Antibody Fv variants against a Turicibacter excisionase family protein

The target was an excisionase family DNA-binding protein from Turicibacter: MSKNDLNGETVRKQKLLISDKMNVTIDEAVELMSIGKVTLNKLAEAGYIPSFFVGAKRCFPRWALEEFTRNFVFKRIDLQTLEVSHIDNDYEELVQRLKQDNQVLKNKLDMAKKALA

The starting Fv, with VH and VL each numbered sequentially, was: VH: QVQLVQSGAEVKKPGASVKVSCKASGYLANAGSSNWMRQAPGQGLEWMGWILLEDGDTTYADKFQGRVTFTLDTSISTAYMELSRLRSDDTAVYYCARINHSLLALKYWGQGTLVTVSS VL: DVVMTQSPLSLPVTLGQPASISCRSSQSALNTFGNILLHWYLQKPGQSPQLLIYLASNRASGVPDRFSGSGSGTDFTLKISRVEAEDVGVYYCMQNKNLRFTFGQGTKLEIK

In silico complex, binder last:
Amino acid sequence: MSKNDLNGETVRKQKLLISDKMNVTIDEAVELMSIGKVTLNKLAEAGYIPSFFVGAKRCFPRWALEEFTRNFVFKRIDLQTLEVSHIDNDYEELVQRLKQDNQVLKNKLDMAKKALA
Amino acid sequence: QVQLVQSGAEVKKPGASVKVSCKASGYLANAGSSNWMRQAPGQGLEWMGWILLEDGDTTYADKFQGRVTFTLDTSISTAYMELSRLRSDDTAVYYCARINHSLLALKYWGQGTLVTVSS
Amino acid sequence: DVVMTQSPLSLPVTLGQPASISCRSSQSALNTFGNILLHWYLQKPGQSPQLLIYLASNRASGVPDRFSGSGSGTDFTLKISRVEAEDVGVYYCMQNKNLRFTFGQGTKLEIK
Repeated sequence: MSKNDLNGETVRKQKLLISDKMNVTIDEAVELMSIGKVTLNKLAEAGYIPSFFVGAKRCFPRWALEEFTRNFVFKRIDLQTLEVSHIDNDYEELVQRLKQDNQVLKNKLDMAKKALA
Repeated sequence: QVQLVQSGAEVKKPGASVKVSCKASGYLANAGSSNWMRQAPGQGLEWMGWILLEDGDTTYADKFQGRVTFTLDTSISTAYMELSRLRSDDTAVYYCARINHSLLALKYWGQGTLVTVSS
Repeated sequence: DVVMTQSPLSLPVTLGQPASISCRSSQSALNTFGNILLHWYLQKPGQSPQLLIYLASNRASGVPDRFSGSGSGTDFTLKISRVEAEDVGVYYCMQNKNLRFTFGQGTKLEIK
């Protein structure tokens, strides 16, 4: 089901929401990621986010943007140097807790699958 | 594909400035970054910096900070490198080059521009 | 800044013999996304540099299979299994992690 334009205008043959597209332009990625255009171009040039071009327009597969978000949780990227560091000295303990939580959720899912079988 | 054609050789006196152009044609003429290198006679390659073609953001290598300026004229798909307060040890071949985005490597190189600085 | 150190700087080789060039980076060339941002170039006399090996071990299009690259982290090697006359020139390693580019000093390969 298509949605109307967010400003309330009715559009015949409504265009896809950005979140429903398989590939997004650089301008759409800015909106989706809340990350500026200059920054996204730098990250793509540095190889942090896979991208491709349609003509001169940089485009991103949605999975590439999702992978970037997943890979850089709890990290800081210095936009001048492009160096990556961990956020704060608590990061290693937080990672350990998240791994434990993932294992607990996996065990709960496995039990739920058995109950439904 | 990108093809890069640079401006011709230049002879300059110490204290002057030089502006080298790099005109791009092909699929990615206005996309990505333009990188600049130089190579003094008999010496290795030295990176000078880059300019992002989409928005004009720049990074300069520390050695050239304050003497080099990169600019763009996207209407003619041309990047410029201007080096000021020239010295005799700025005599070099200057190159522009572009990353191939699948390889993440400098694949496309201009032919080079010889700049000679002599009194 | 990252320093790239090549060895040897001069490499006379007999036609048909193997050649090996080493490159050491002062910092790891591996970025956070898992790419090894180390590349090899050949500059033939009077020409612009041309890409030989990208991402440590991948041959660029049109590069003969006698060229191979290896290594990870900080230590990298370019090998030519059998040197041919057309291989004469200066070989550079280059790293571009974080969009900051550093070349090695170059290795001049000559037929002796």

Every structure and every effect on binding described here was predicted by computation, not measured.

The VH S33Y mutant, altered in CDR-H1, was predicted to bind more weakly than the starting design, which remained the baseline. The serine had formed a hydrogen bond to E45 on a target helix. The mutant could not be placed on the target with confidence, so its contacts were unknown, but a tyrosine ring was plausibly too large for a site suited to a short hydroxyl side chain.

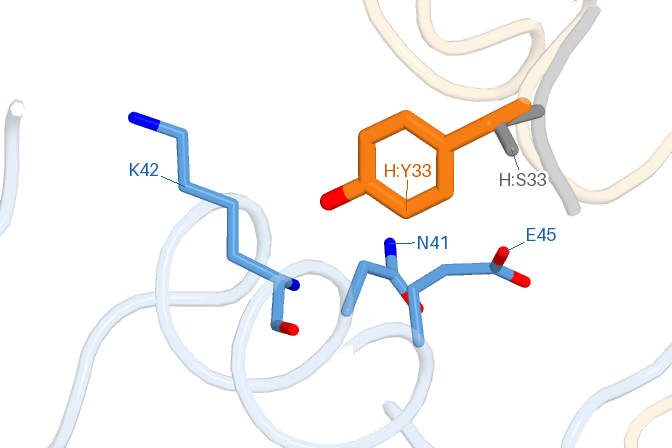
VH S33Y is overlaid on the starting design's pose, with the old side chain in gray, the new one in orange and target N41, K42 and E45 in blue. Each close-up shows one of several predicted models, with close polar atoms joined by dashes; only those that persist from model to model count as bonds in the text.

VL N31I, in CDR-L1, was predicted to boost binding and became the baseline. The asparagine had only grazed target A46, G47 and Y48, whereas isoleucine settled against G47 and Y48. A nonpolar side chain probably suited this glycine and aromatic ring better than an amide did. Next door, VL T32 gained a hydrogen bond to the backbone of target Y48 and a contact with N71, although VL F33 lost its contact with that tyrosine.

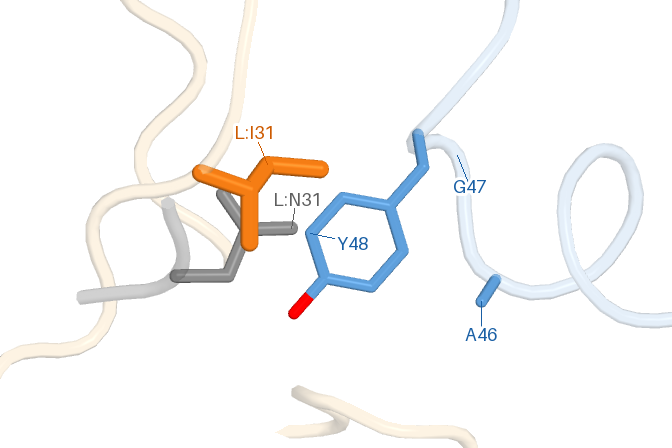
VL N31I is shown with target A46, G47 and Y48.

With VH L52I, in CDR-H2, predicted affinity was higher, and the substitution was carried forward. Leucine had rested against target N41 and E45, while isoleucine lay against N41 and K42. The two side chains are equal in size and similarly hydrophobic, so the gain probably came from shape, with a branch nearer the backbone fitting this face of the helix better.

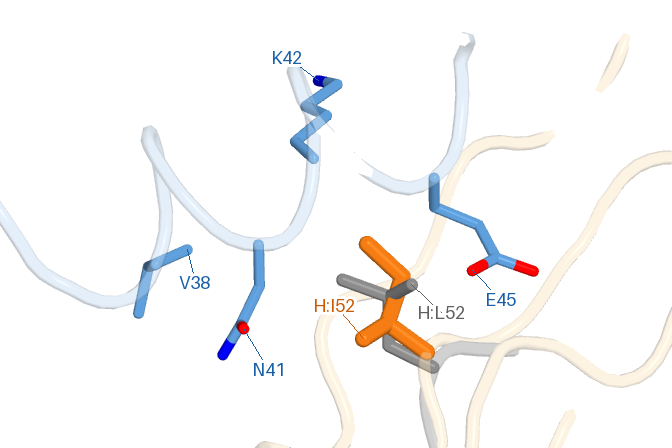
VH L52I is shown beside target V38, N41, K42 and E45.

The VH I52H mutant was predicted to bind far more weakly, so isoleucine stayed. Histidine kept the contact with target K42 but not the one with N41. VH W50 also lost its packing against target E45 and A46, and VH S33 its packing against E45, although VL L99 picked up both target residues. A flat, polar ring seemed to disturb a closely fitted cluster that accepted either aliphatic side chain.

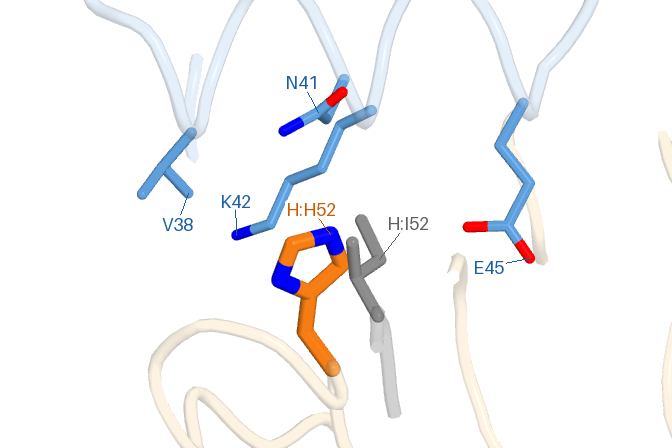
VH I52H appears with target V38, N41, K42 and E45.

VH K107A, in CDR-H3, made the Fv more likely to bind, by the model, and joined the baseline. Neither lysine nor alanine touched the target consistently, so direct contacts did not explain the result. Elsewhere, VH Y27 gained packing against target G55 and a hydrogen bond to its backbone. Removing the long, charged side chain may have let the neighbouring loops settle differently.

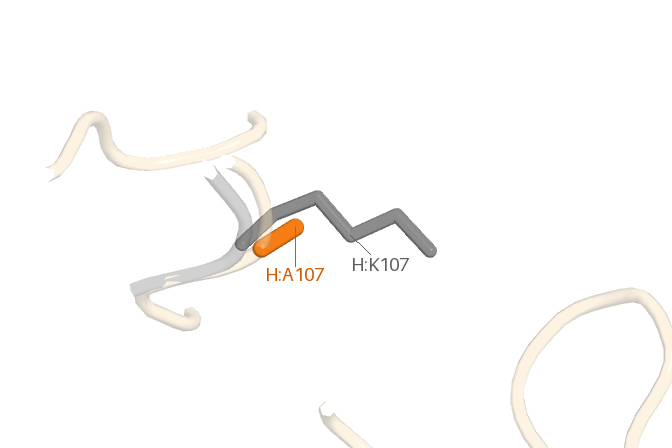
VH K107A is shown with no target residue near enough to draw.

Predicted affinity was lower for VH A31L/VL L99F, a pair in CDR-H1 and CDR-L3, and neither substitution was kept. VH L31 retained the alanine's contact with target F53 and added A56. VL F99 retained target K42 and L82 and added L43, A46 and T81. However, VH Y27 lost its hold on target G55, and VL I31 lost target G47. The added bulk may have made local contacts at the expense of the wider fit, though the two substitutions' effects could not be separated.

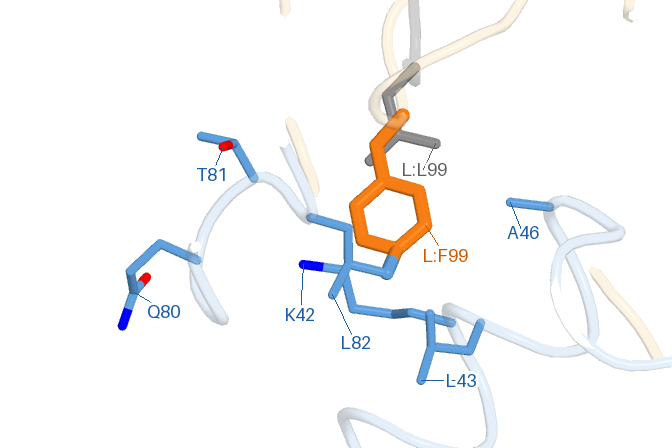
VL L99F is shown among target K42, L43, A46, Q80, T81 and L82.

VH S102A, in CDR-H3, left predicted affinity essentially unchanged and was not adopted. Neither residue made a lasting contact with the target, which suggested that the serine hydroxyl contributed little to recognition.

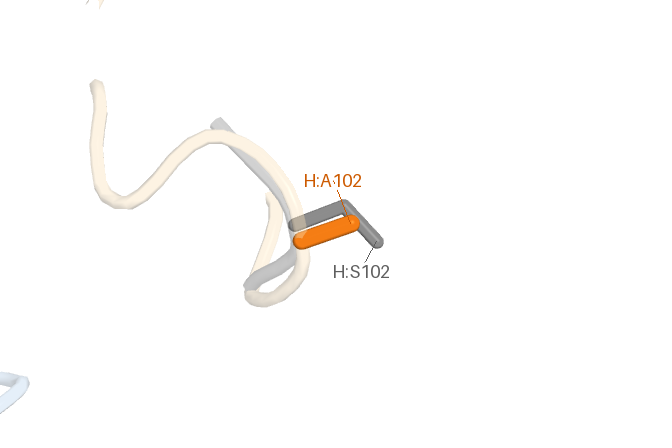
VH S102A is shown without target residues, none being close enough.

VH S33K was predicted to diminish binding sharply, and the baseline kept its serine. That serine lay against target E45 and formed hydrogen bonds to it through both side chain and backbone. Lysine could in principle pair with a glutamate, but no reliable binding arrangement emerged for the mutant. Together with the tyrosine result, this suggested that the position had room only for a small residue, even when a larger one offered a complementary charge.

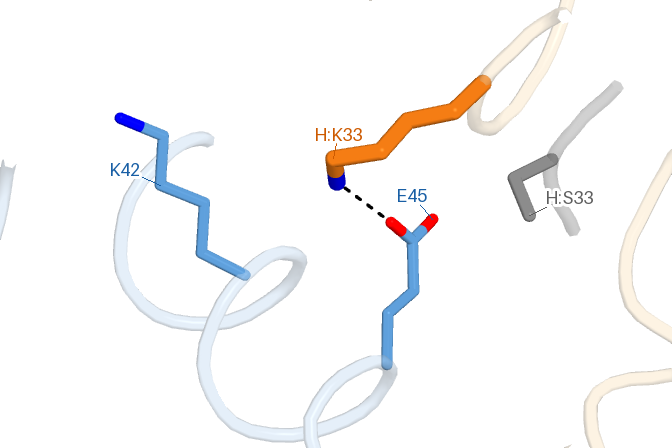
VH S33K is shown with target K42 and E45.

The VL T32P/VL N98G mutant, altered in CDR-L1 and CDR-L3, was predicted to bind about as tightly as the baseline and was set aside. Proline kept the threonine's contact with target F72 but gave up both the packing against Y48 and the hydrogen bond to its backbone. Glycine lost the asparagine's hydrogen bond to target Y48 and its contact with E83. VH L104 also lost target G47. A new salt bridge from VH D57 to target K42 and a contact from VH A31 to target A56 may have offset these losses.

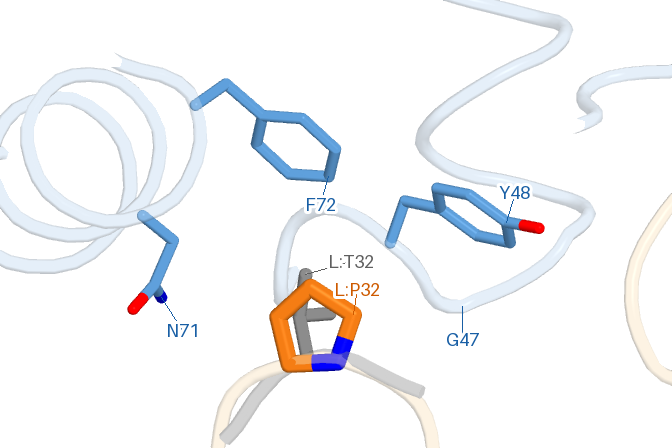
VL T32P appears beside target G47, Y48, N71 and F72.

By the model, the CDR-H2 mutant VH E54Q/VH D55M was less likely to bind, and both acidic residues were retained. Glutamine still lay against target F53 but lacked the charge for the glutamate's salt bridge with R58. Methionine exchanged the aspartate's hydrogen bond to target N41 for packing against K37 and V38. The VL contacts around target A46, G47 and Y48 also rearranged. Either lost polar interaction in CDR-H2 could have contributed to the decline.

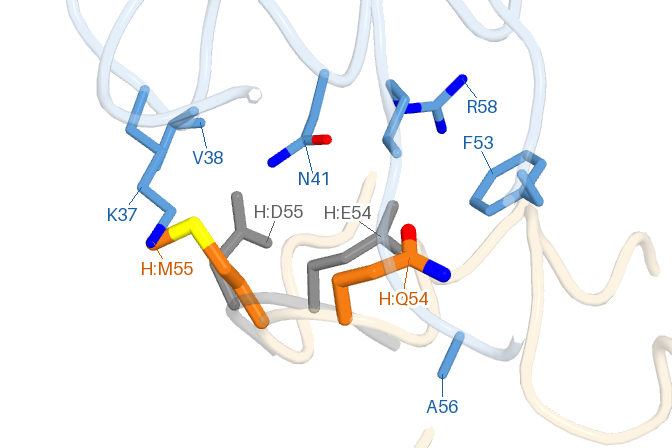
VH E54Q/VH D55M is shown with target K37, V38, N41, F53, A56 and R58.

VL R100Q, in CDR-L3, made no appreciable difference to predicted binding, and the baseline stood. Arginine had only brushed target T81, and glutamine only brushed E83. The positive charge apparently mattered little at this edge of the interface.

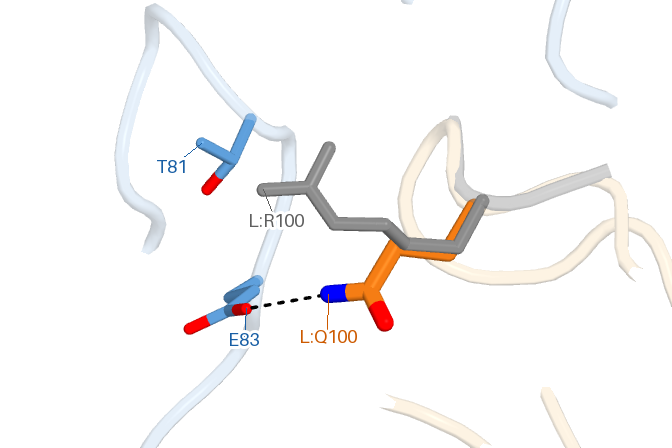
VL R100Q is shown near target T81 and E83.

For VL L37F, in CDR-L1, predicted affinity was lower, so leucine remained. The leucine had made only glancing contact with target A46. Phenylalanine reached target G47, while VL I31 lost its own contact with that glycine. The ring may have crowded a patch that was already occupied, and new contacts from VH A31 to target A56 and from VH D57 to target K42 evidently did not compensate.

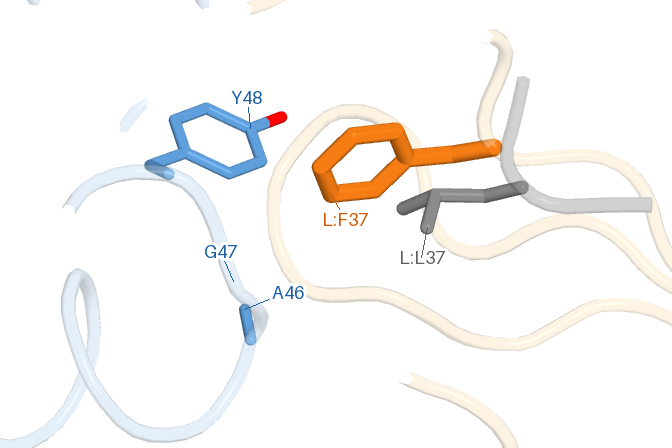
VL L37F appears with target A46, G47 and Y48.

VH D55M on its own was predicted to bind more weakly than the baseline and was dropped. Methionine again traded the hydrogen bond to target N41 for contact with K37 and V38, this time with no contact changes elsewhere. A short, acidic hydrogen-bond acceptor seemed to suit this lysine-bearing helix better than a nonpolar chain. The substitution could thus account for the decline of VH E54Q/VH D55M, leaving the effect of VH E54Q unresolved.

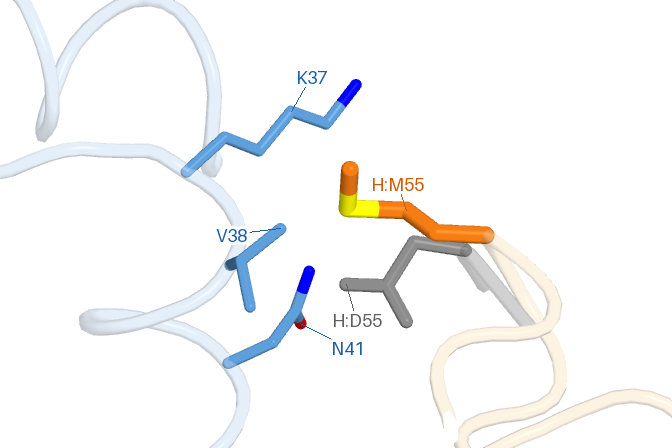
VH D55M is shown beside target K37, V38 and N41.

VL N98G alone left the Fv about as likely to bind, by the model, and was not carried forward. The asparagine's hydrogen bond to target Y48 and its contact with E83 disappeared, but the glycine backbone bonded to Y48 instead. As in the earlier pair, VH D57 gained a salt bridge with target K42 and VH L104 lost target G47. The asparagine side chain therefore appeared dispensable.

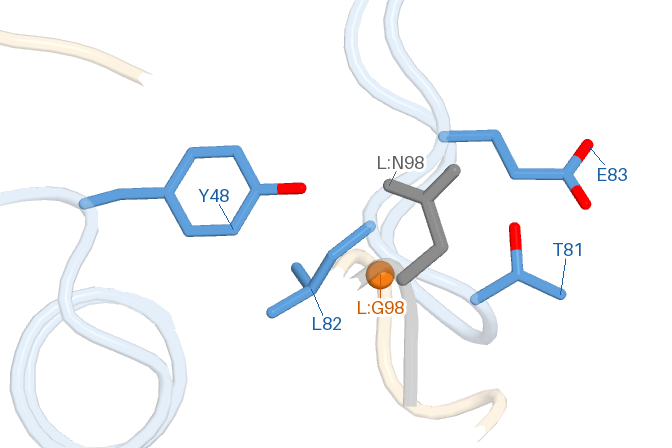
VL N98G is shown with target Y48, T81, L82 and E83.

The VH L104F/VL R100P mutant, altered in CDR-H3 and CDR-L3, was predicted to bind more tightly and became the baseline. Phenylalanine kept the leucine's contact with target G47 and extended to P50, and aromatic rings often pack well against proline. VL P100 had no consistent target contact but may have reshaped its loop, since the hydrogen bond to target Y48 passed from VL N98 to the backbone of VL K97. VH T59 gained a hydrogen bond to target K42 and VH E54 a contact with target N41, while VL I31 lost target G47. Neither substitution was tested alone, so the credit belonged to the pair.

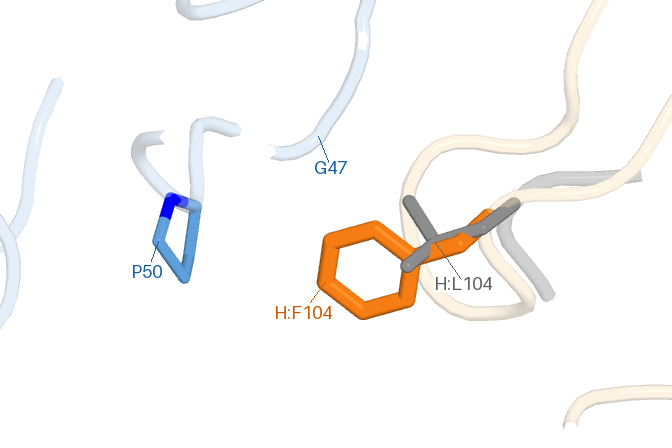
VH L104F is shown with target G47 and P50.

The best design overall carried VH L52I/VH L104F/VH K107A and VL N31I/VL R100P. Its predicted affinity was far higher than that of the starting Fv, and its interface was modelled with confidence. Its sequence was: VH: QVQLVQSGAEVKKPGASVKVSCKASGYLANAGSSNWMRQAPGQGLEWMGWIILEDGDTTYADKFQGRVTFTLDTSISTAYMELSRLRSDDTAVYYCARINHSLFALAYWGQGTLVTVSS VL: DVVMTQSPLSLPVTLGQPASISCRSSQSALITFGNILLHWYLQKPGQSPQLLIYLASNRASGVPDRFSGSGSGTDFTLKISRVEAEDVGVYYCMQNKNLPFTFGQGTKLEIK

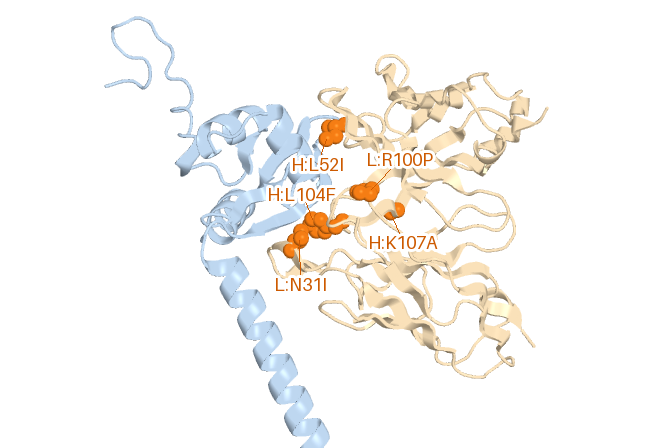
The whole final complex is shown with the target in pale blue, the binder in pale orange and the side chains that differ from the start as orange spheres.

The predictions favored a close fit to the target helix running from V38 to A46. Target E45 took hydrogen bonds from a small serine at VH 33 and from VH H101, with VH W50 and VH I99 packed around it. Isoleucine at VH 52 suited target N41 and K42, and aspartate at VH 55 supplied a hydrogen bond to N41. Alongside, VH E54 paired with target R58, while VH A31 and VH Y27 covered target F53 to G55. The target loop from G47 to P50 favored nonpolar partners, namely isoleucine at VL 31 and phenylalanine at VH 104, the latter tested only with proline at VL 100. Away from the target, alanine was preferred to lysine at VH 107, while VH 102, VL 32 and VL 98 tolerated the replacements tried.

The predictions disfavored long or bulky residues at VH 33, histidine at VH 52, methionine at VH 55, phenylalanine at VL 37, and enlarging VH 31 and VL 99 together. On this target, a side chain that reached more residues was not necessarily favored, particularly when it displaced an existing hydrogen bond or a neighbour's packing.